Scientist: The target is carbon monoxide dehydrogenase subunit G: MNLESPKVAVDKSAEDTFNFLSDVKNFEKLMPENISKFEVLDTDKFLFALKGMPEIVLKKKEATPNSKIVLGAAGGKLDFSLTADITEIEPNKSEVKLNFSGEFNAMMAMMIKGPINKFLETLATNMPASV

The starting minibinder is: SPSTYVSNALAFVLLYMYALSKDPEDEESKKQAREVFKNMVEVAKEYAGGSPQYESYVRLMEYFLKYAIGEIDLEDFKEEIEKLVKEVNQ

Backbone model:
């Protein structure tokens, strides 16, 4: 299963956008307003929780300078990846697209598609003001 | 918006419930599934209570909980969830 956010324009270079997303602390700025907990666990790992929900740990698994960052679910029973793809448009303008991926049966894929698309949209639309 | 807030939370409730449903006989997983359901009902009430979407969110989570803990089978769950997913995504 693969779901993509809208592409969003950021008034920063691909390098600056990459550096922003490489610091896992900065993902707190992208989270929806109902976040109740955010904690950096290590240089490449953070925990967050939406209000009333279980804690989720994400770990940076891959980084390609100026172009890609991959986070994966770490610990617990969750198994999915979140990828940011960065493209330089101009020296001070970049474009970001988020991707959610994981292995789900057809029924589960149908159920989570809408809610996950909304979550990806929230992260993407928060990015221009945050980077 | 309240519906965006609940939709973001629902994404992770569904993912977490799916992970728990892989071990339907595990009592700790059932306990966690019931706790997740209870907490999401309170979130839905706080942020979507009084909206048409509130009941749809609660019903979705309730059917998923019943499936995750073995109270209903896959075919019954699939039938009801397909109906409710249309309502939630509109």
């Amino acid at each position: 299963m693969n779901l993509e956010s809208p592409k969003v324009a950021v008034d920063k270079s691909a390098e600056d956008t990459f550096n922003f997303l490489s610091d896992v602390k900065n993902f707190e700025k992208l989270m929806p307003e109902n976040i109740s907990k955010f904690e950096v666990l290590d240089t490449d790992k953070f925990l967050f929780a939406l209000k009333g929900m279980p804690e989720i740990v994400l770990k940076k698994k891959e980084a390609t300078p100026n172009s890609k960052i991959v986070l994966g679910a770490a610990g617990g029973k969750l198994d999915f990846s979140l990828t940011a793809d960065i493209t330089e448009i101009e020296p001070n303008k970049s474009e970001v697209k988020l991707n959610f991926s994981g292995e789900f049966n057809a029924m589960m894929a149908m159920m989570i598609k809408g809610p996950i698309n909304k979550f990806l949209e929230t992260l993407a639309t928060n990015m221009p003001a945050s980077v | 918006s309240p519906s965006t807030y609940v939709s973001n939370a629902l994404a992770f409730v569904l993912l977490y419930m799916y992970a728990l449903s892989k071990d339907p006989e595990d009592e700790e997983s059932k306990k966690q599934a019931r706790e997740v359901f209870k907490n999401m009902v309170e979130v839905a009430k706080e942020y979507a209570g009084g909206s048409p979407q509130y009941e749809s969110y609660v019903r979705l989570m309730e059917y998923f909980l019943k499936y995750a803990i073995g109270e209903i089978d896959l075919e019954d769950f699939k039938e009801e969830i397909e109906k409710l997913v249309k309502e939630v995504n509109q």

Colleague: All structures and binding effects here are computed, not measured.

Scientist: The first step changes the binder's Tyr5 to Ile and Val13 to Ala, both in helix 1. Tyr5 touches the target's Glu33 and Asn34, and Val13 its Met53. What happens?

Colleague: Predicted affinity rises sharply, and this becomes the running best. Ile5 keeps the same partners, Ala13 only grazes Met53, and binder Ser1 gains a backbone hydrogen bond to Glu33. Smaller side chains may let the helix settle better, though neither mutation can be credited alone.

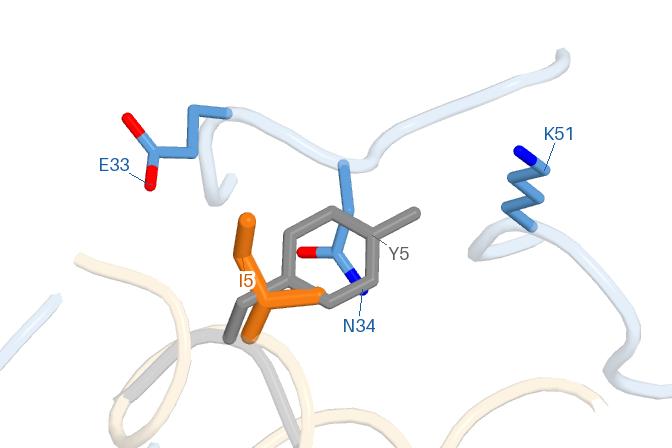
Tyr5 to Ile, with the old side chain gray, the new one orange, and target Glu33, Asn34 and Lys51 blue. In every panel, a dashed line is a polar contact in that particular model; the discussion ignores those that don't recur across predictions.

Scientist: From there, what about Tyr18 to Leu in helix 1 and Glu46 to Asp in helix 2? Tyr18 lies against target Phe104 and Met108, and Glu46 forms a salt bridge with target Lys51.

Colleague: That variant is predicted to bind more weakly. Leu18 keeps those neighbours and adds target Ile112, but the salt bridge disappears, probably because aspartate is too short.

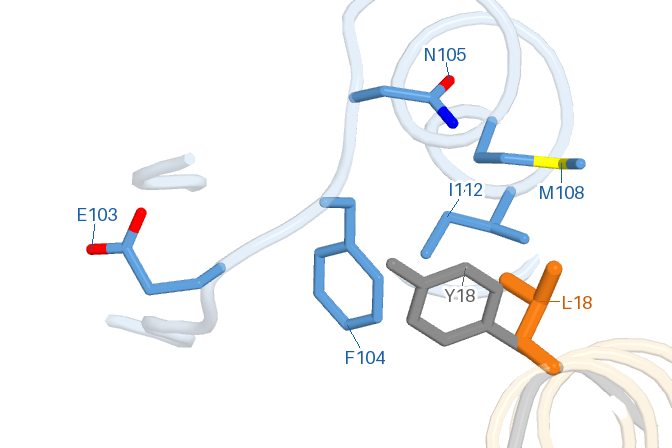
Tyr18 to Leu beside target Phe104, Met108 and Ile112.

Scientist: Next come Phe12 to Ile in helix 1 and Met40 to Phe in helix 2. Phe12 meets the target's Phe48, Leu50, Ile56 and Phe119, and Met40 its Met53.

Colleague: Together they are predicted to strengthen binding greatly, and both carry forward. Ile12 touches Leu50, Met53 and Ile56, while Phe40 stays on Met53. Binder Tyr16 and Tyr67 gain hydrogen bonds to the target's Glu55 backbone and Asn105 respectively, though binder Asn8 loses its own. Redistributing bulk may improve the fit around Met53.

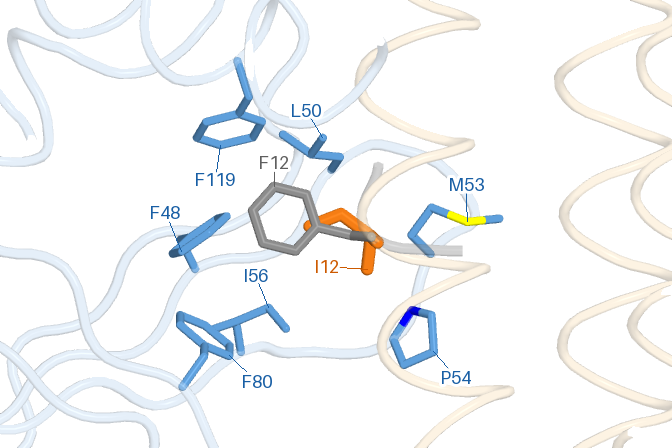
Phe12 to Ile among target Phe48, Leu50, Met53, Ile56 and Phe119.

Scientist: What about Ile5 to Val, Leu15 to Ile and Phe40 to Leu? Ile5 touches target Asn34 and Phe40 target Met53. Leu15, in helix 1, reaches target Phe80, Phe104 and Ile112.

Colleague: Predicted affinity falls steeply, so the running best stands. Val5 and Leu40 keep their partners, while Ile15 trades Phe104 and Ile112 for target Phe100 and Ile116. Branching near the backbone may fit poorly there, and losing the ring at 40 could add to the cost.

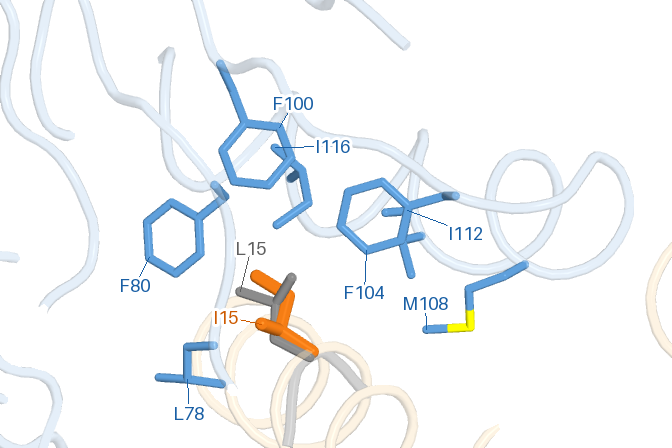
Leu15 to Ile among target Phe80, Phe100, Phe104 and Ile116.

Scientist: And Leu14 to Ser with Asn39 to Phe? Leu14, in helix 1, rests on target Met111 and Ile112. Asn39, in helix 2, just brushes target Gly52 and Met53.

Colleague: The pair is predicted to weaken binding. Ser14 retains only Ile112, Phe39 meets target Pro54, and binder Phe40 leaves Met53. Serine probably covers a hydrophobic patch poorly, although the new ring may also disturb its neighbour.

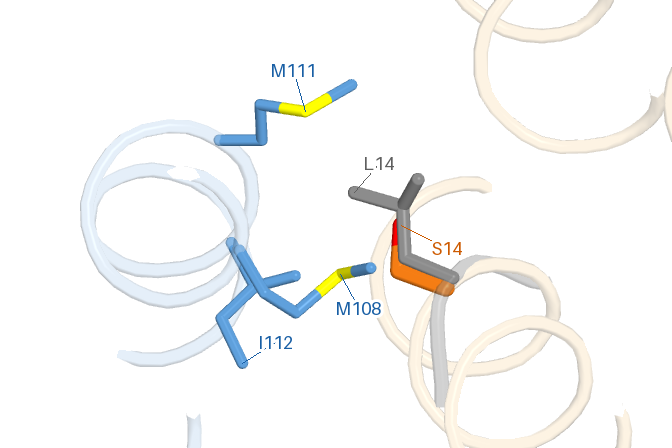
Leu14 to Ser near target Met108, Met111 and Ile112.

Scientist: Early in helix 1, take Thr4 to Gln and Asn8 to Glu. Thr4 hardly reaches target Thr122, while Asn8 sits against target Pro32 and Phe119.

Colleague: Predicted affinity is about the same, and neither is kept. Both new residues hydrogen-bond to Thr122, and Gln4 also to the target's Lys118 backbone. Binder Tyr16 loses its bond to target Glu55, so gains and losses may cancel.

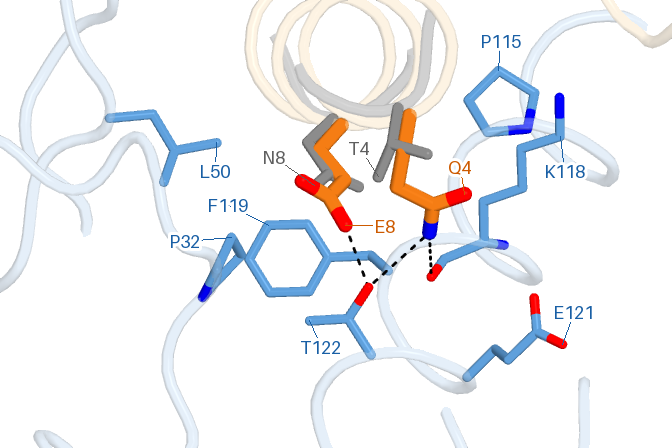
Thr4 to Gln and Asn8 to Glu near target Pro32, Lys118, Phe119 and Thr122.

Scientist: How do Leu15 to Met and Glu46 to Ser fare? These alter the contacts with target Phe80, Phe104 and Ile112, and the position that pairs with target Lys51.

Colleague: The design is predicted to bind more weakly. Binder Met15 shifts from Phe104 and Ile112 toward target Phe100 and Ile116, as isoleucine does. Short, uncharged Ser46 cannot form the salt bridge. Either change could be responsible.

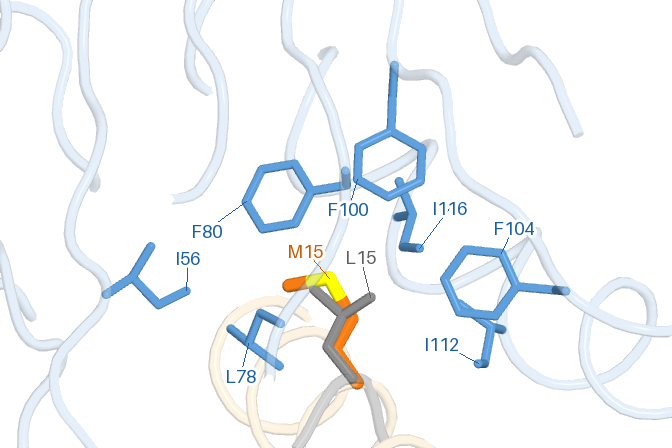
Leu15 to Met among target Phe80, Phe100, Phe104 and Ile116.

Scientist: Now Tyr18 to Asn and Ser29 to Asn. Tyr18 touches target Phe104 and Met108 and hydrogen-bonds to the target's Asn105 backbone. Ser29, in helix 2, bonds to target Lys77.

Colleague: Predicted affinity falls. Asn29 keeps the Lys77 bond, and Asn18 still meets Phe104 and Met108 while bonding to the backbone of target Glu103 instead. A small amide probably covers those hydrophobic residues less well than a ring.

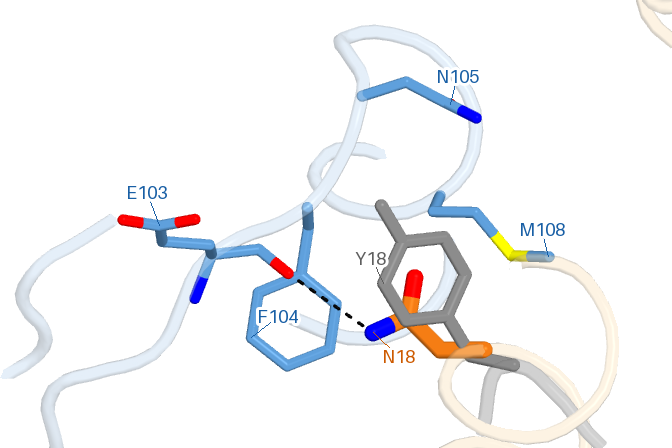
Tyr18 to Asn beside target Glu103, Phe104, Asn105 and Met108.

Scientist: What of Ala11 to Phe in helix 1 and Leu74 to Val in helix 4? Ala11 faces the target's Pro115 and Ile116, and Leu74 its Met107.

Colleague: Predicted binding hardly changes, so the running best stays. Val74 holds Met107, and Phe11 adds target Phe100, Ile112 and Phe119. However, binder Phe40 loses target Met53 and binder Ile81 loses Met107, which may offset the ring's extra reach.

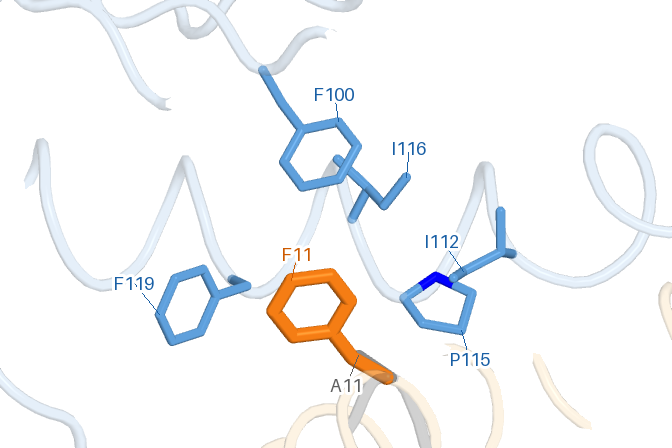
Ala11 to Phe among target Phe100, Ile112, Pro115, Ile116 and Phe119.

Scientist: Consider Leu14 to Val with Phe64 to Ile. Leu14 contacts target Met111 and Ile112, and Phe64, in helix 3, target Met108 and Met111.

Colleague: Predicted affinity stays roughly level, and the pair is set aside. Val14 keeps only Ile112, and Ile64 only Met111. Binder Tyr67 and Leu74 pick up Met108, perhaps compensating for the smaller side chains.

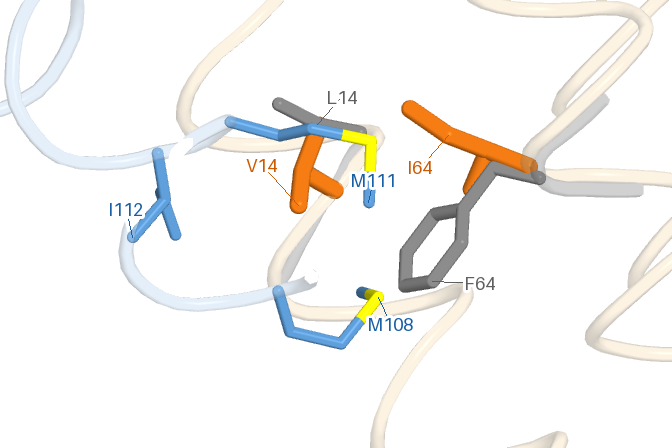
Leu14 to Val and Phe64 to Ile near target Met108, Met111 and Ile112.

Scientist: Starting from those same contacts, what about Leu14 to Ile and Phe64 to Trp?

Colleague: This combination is predicted to weaken binding. Ile14 touches target Ile112 and Pro115, and Trp64 target Met108 and Ile112. Both positions lose target Met111, as does binder Leu60. The bulky tryptophan may be crowding this patch.

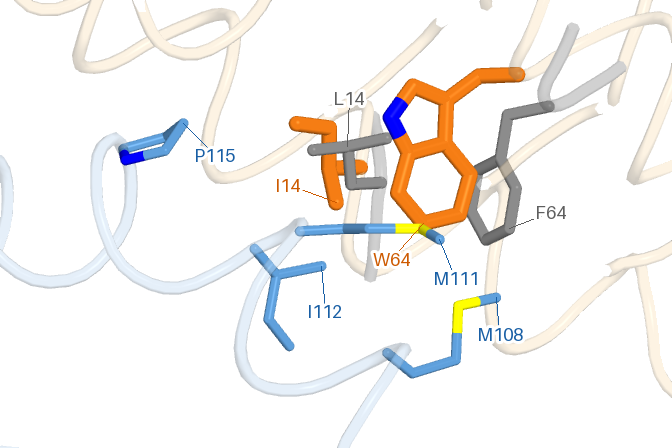
Leu14 to Ile and Phe64 to Trp near target Met108, Met111, Ile112 and Pro115.

Scientist: The next step pairs Leu15 to Ile with Glu82 to Leu. Leu15 sits among target Phe80, Phe104 and Ile112, and Glu82, in helix 4, leans on target Met110.

Colleague: Predicted affinity falls. Ile15 again exchanges Phe104 and Ile112 for target Phe100 and Ile116, and Leu82 finds no stable partner. That fits a preference for leucine's shape at 15, though the effect is not isolated.

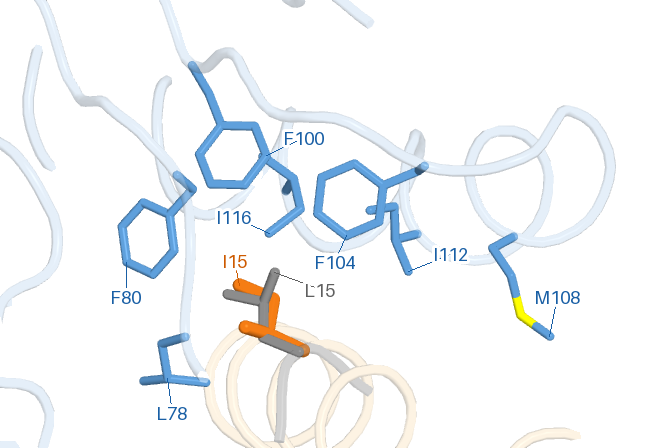
Leu15 to Ile beside target Phe80, Phe100, Phe104 and Ile112.

Scientist: What about Ile12 to Thr, Leu14 to Glu and Val43 to Ala? Ile12 meets target Leu50, Met53 and Ile56, and Leu14 target Met111 and Ile112. Val43, in helix 2, skims the target's loop from Lys51 to Met53.

Colleague: The variant is predicted to bind far more weakly. Thr12 loses Leu50, Glu14 keeps its neighbours, and Ala43 only brushes Lys51. The likely cost is burying a hydroxyl and a charge against hydrophobic side chains, which cannot replace their bonds to water.

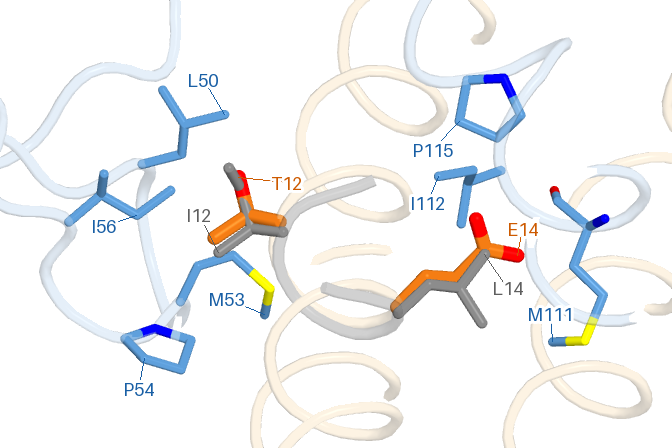
Ile12 to Thr and Leu14 to Glu near target Leu50, Met53, Ile56, Met111 and Ile112.

Scientist: And Ile5 to Met, Leu14 to Arg and Leu15 to Phe? On the target, the first touches Asn34, the second Met111 and Ile112, and the third Phe80, Phe104 and Ile112.

Colleague: These are predicted to weaken binding greatly. The binder cannot be placed reliably, so its new contacts are unknown. A long charged side chain and a rigid ring may be too much for this hydrophobic region to accommodate.

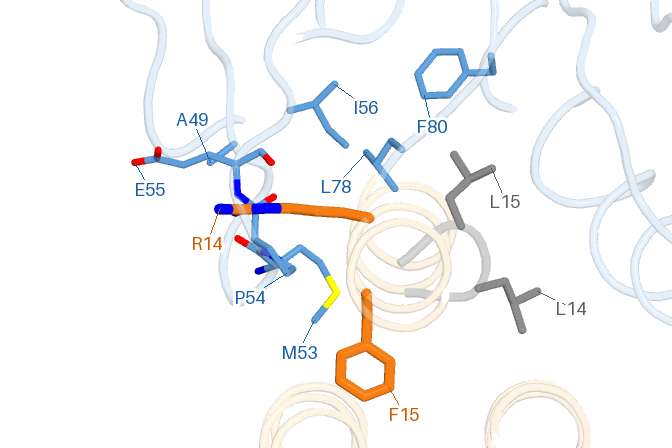
Leu14 to Arg and Leu15 to Phe, overlaid on the earlier design's pose, with target Met53, Ile56, Leu78 and Phe80.

Scientist: Next are Leu20 to Ala in helix 1, Phe40 to Trp and Glu82 to Asp. The old residues touch target Lys77, Met53 and Met110 respectively.

Colleague: Predicted affinity falls, leaving the running best in place. Trp40 remains on Met53, but Ala20 and Asp82 make no lasting contact, probably because they are too short. Binder Tyr16 also loses target Ile56, perhaps as the larger ring shifts the local fit.

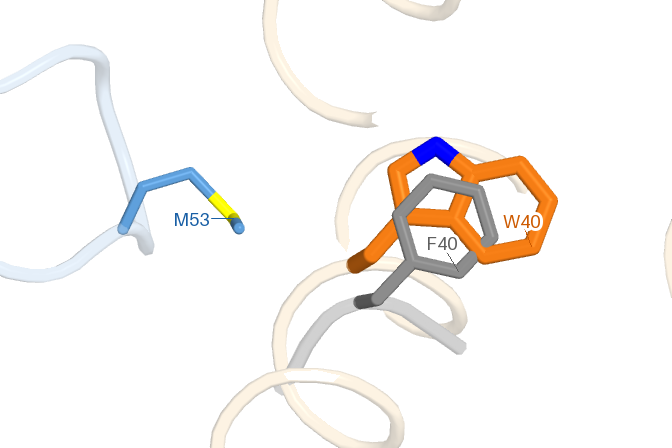
Phe40 to Trp beside target Met53.

Scientist: What happens with Ala9 to Ser in helix 1, Ser29 to Asn and Phe64 to Ala? Ala9 touches target Met53, Ser29 hydrogen-bonds to target Lys77, and Phe64 covers target Met108 and Met111.

Colleague: This design is predicted to bind more tightly and becomes the running best. Ser9 and Asn29 preserve those interactions, while Ala64 scarcely reaches Met111. Binder Ser7 gains target Lys118, binder Ile12 gains target Pro54, and binder Asn8 bonds to the target's Phe119 backbone again. Removing the ring may let helix 1 seat better, but the mutations cannot be separated.

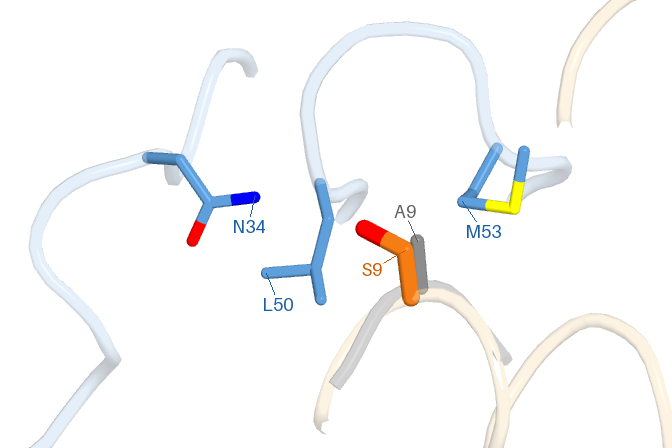
Ala9 to Ser near target Asn34, Leu50 and Met53.

Scientist: On that design, what about Asn8 to Ala and Glu82 to Lys? Besides its backbone bond, Asn8 touches target Pro32 and Phe119, while Glu82 meets target Met110.

Colleague: Predicted binding is essentially unchanged, and neither is adopted. Ala8 keeps its neighbours without the hydrogen bond, suggesting that bond is dispensable. Lys82 still reaches Met110, so length may matter more than charge there.

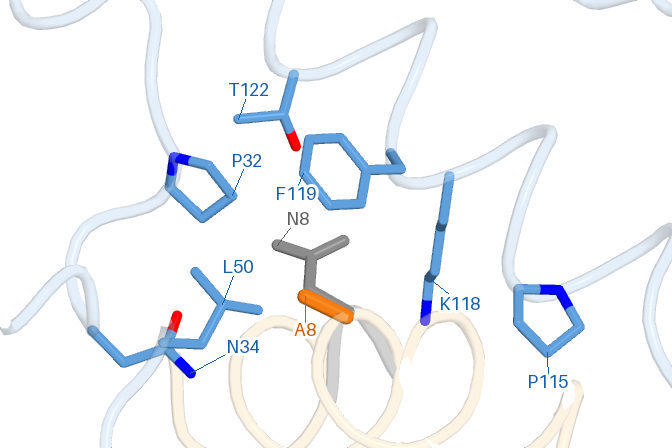
Asn8 to Ala near target Pro32, Phe119 and Thr122.

Scientist: Which design is best overall?

Colleague: The one carrying Tyr5 to Ile, Ala9 to Ser, Phe12 to Ile, Val13 to Ala, Ser29 to Asn, Met40 to Phe and Phe64 to Ala. It is predicted to bind far more tightly than the start, with a confidently modelled interface.

Its sequence is: SPSTIVSNSLAIALLYMYALSKDPEDEENKKQAREVFKNFVEVAKEYAGGSPQYESYVRLMEYALKYAIGEIDLEDFKEEIEKLVKEVNQ

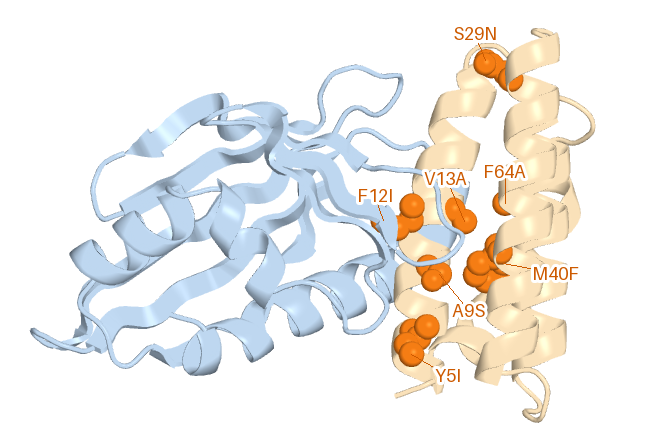
The whole final complex, with the target pale blue, the binder pale orange, and side chains that differ from the start as orange spheres.

Scientist: So what does this target want from a binder?

Colleague: The predictions favor a hydrophobic face on helix 1, with well-fitted shapes. That means Ile12 against target Leu50, Met53 and Ile56, a nonpolar residue such as Leu14 against target Ile112, and Leu15 among target Phe80, Phe100 and Phe104. Binder Tyr16 and Tyr18 add rings and hydrogen bonds to the target's backbone.

Around that face, they favor Ile5 with a small residue at 13, Phe40 beside target Met53, and a glutamate at 46 to reach target Lys51. Position 64 can be small, while helix 4 covers target Met107, Met110 and Met111.

They disfavor polar or charged residues at 12 and 14, replacing Leu15, shrinking Tyr18 or Glu46, and tryptophan at 40 or 64. Extra hydrogen bonds near 4 and 8 bring no clear predicted gain. Since every step combines mutations, each preference remains an inference.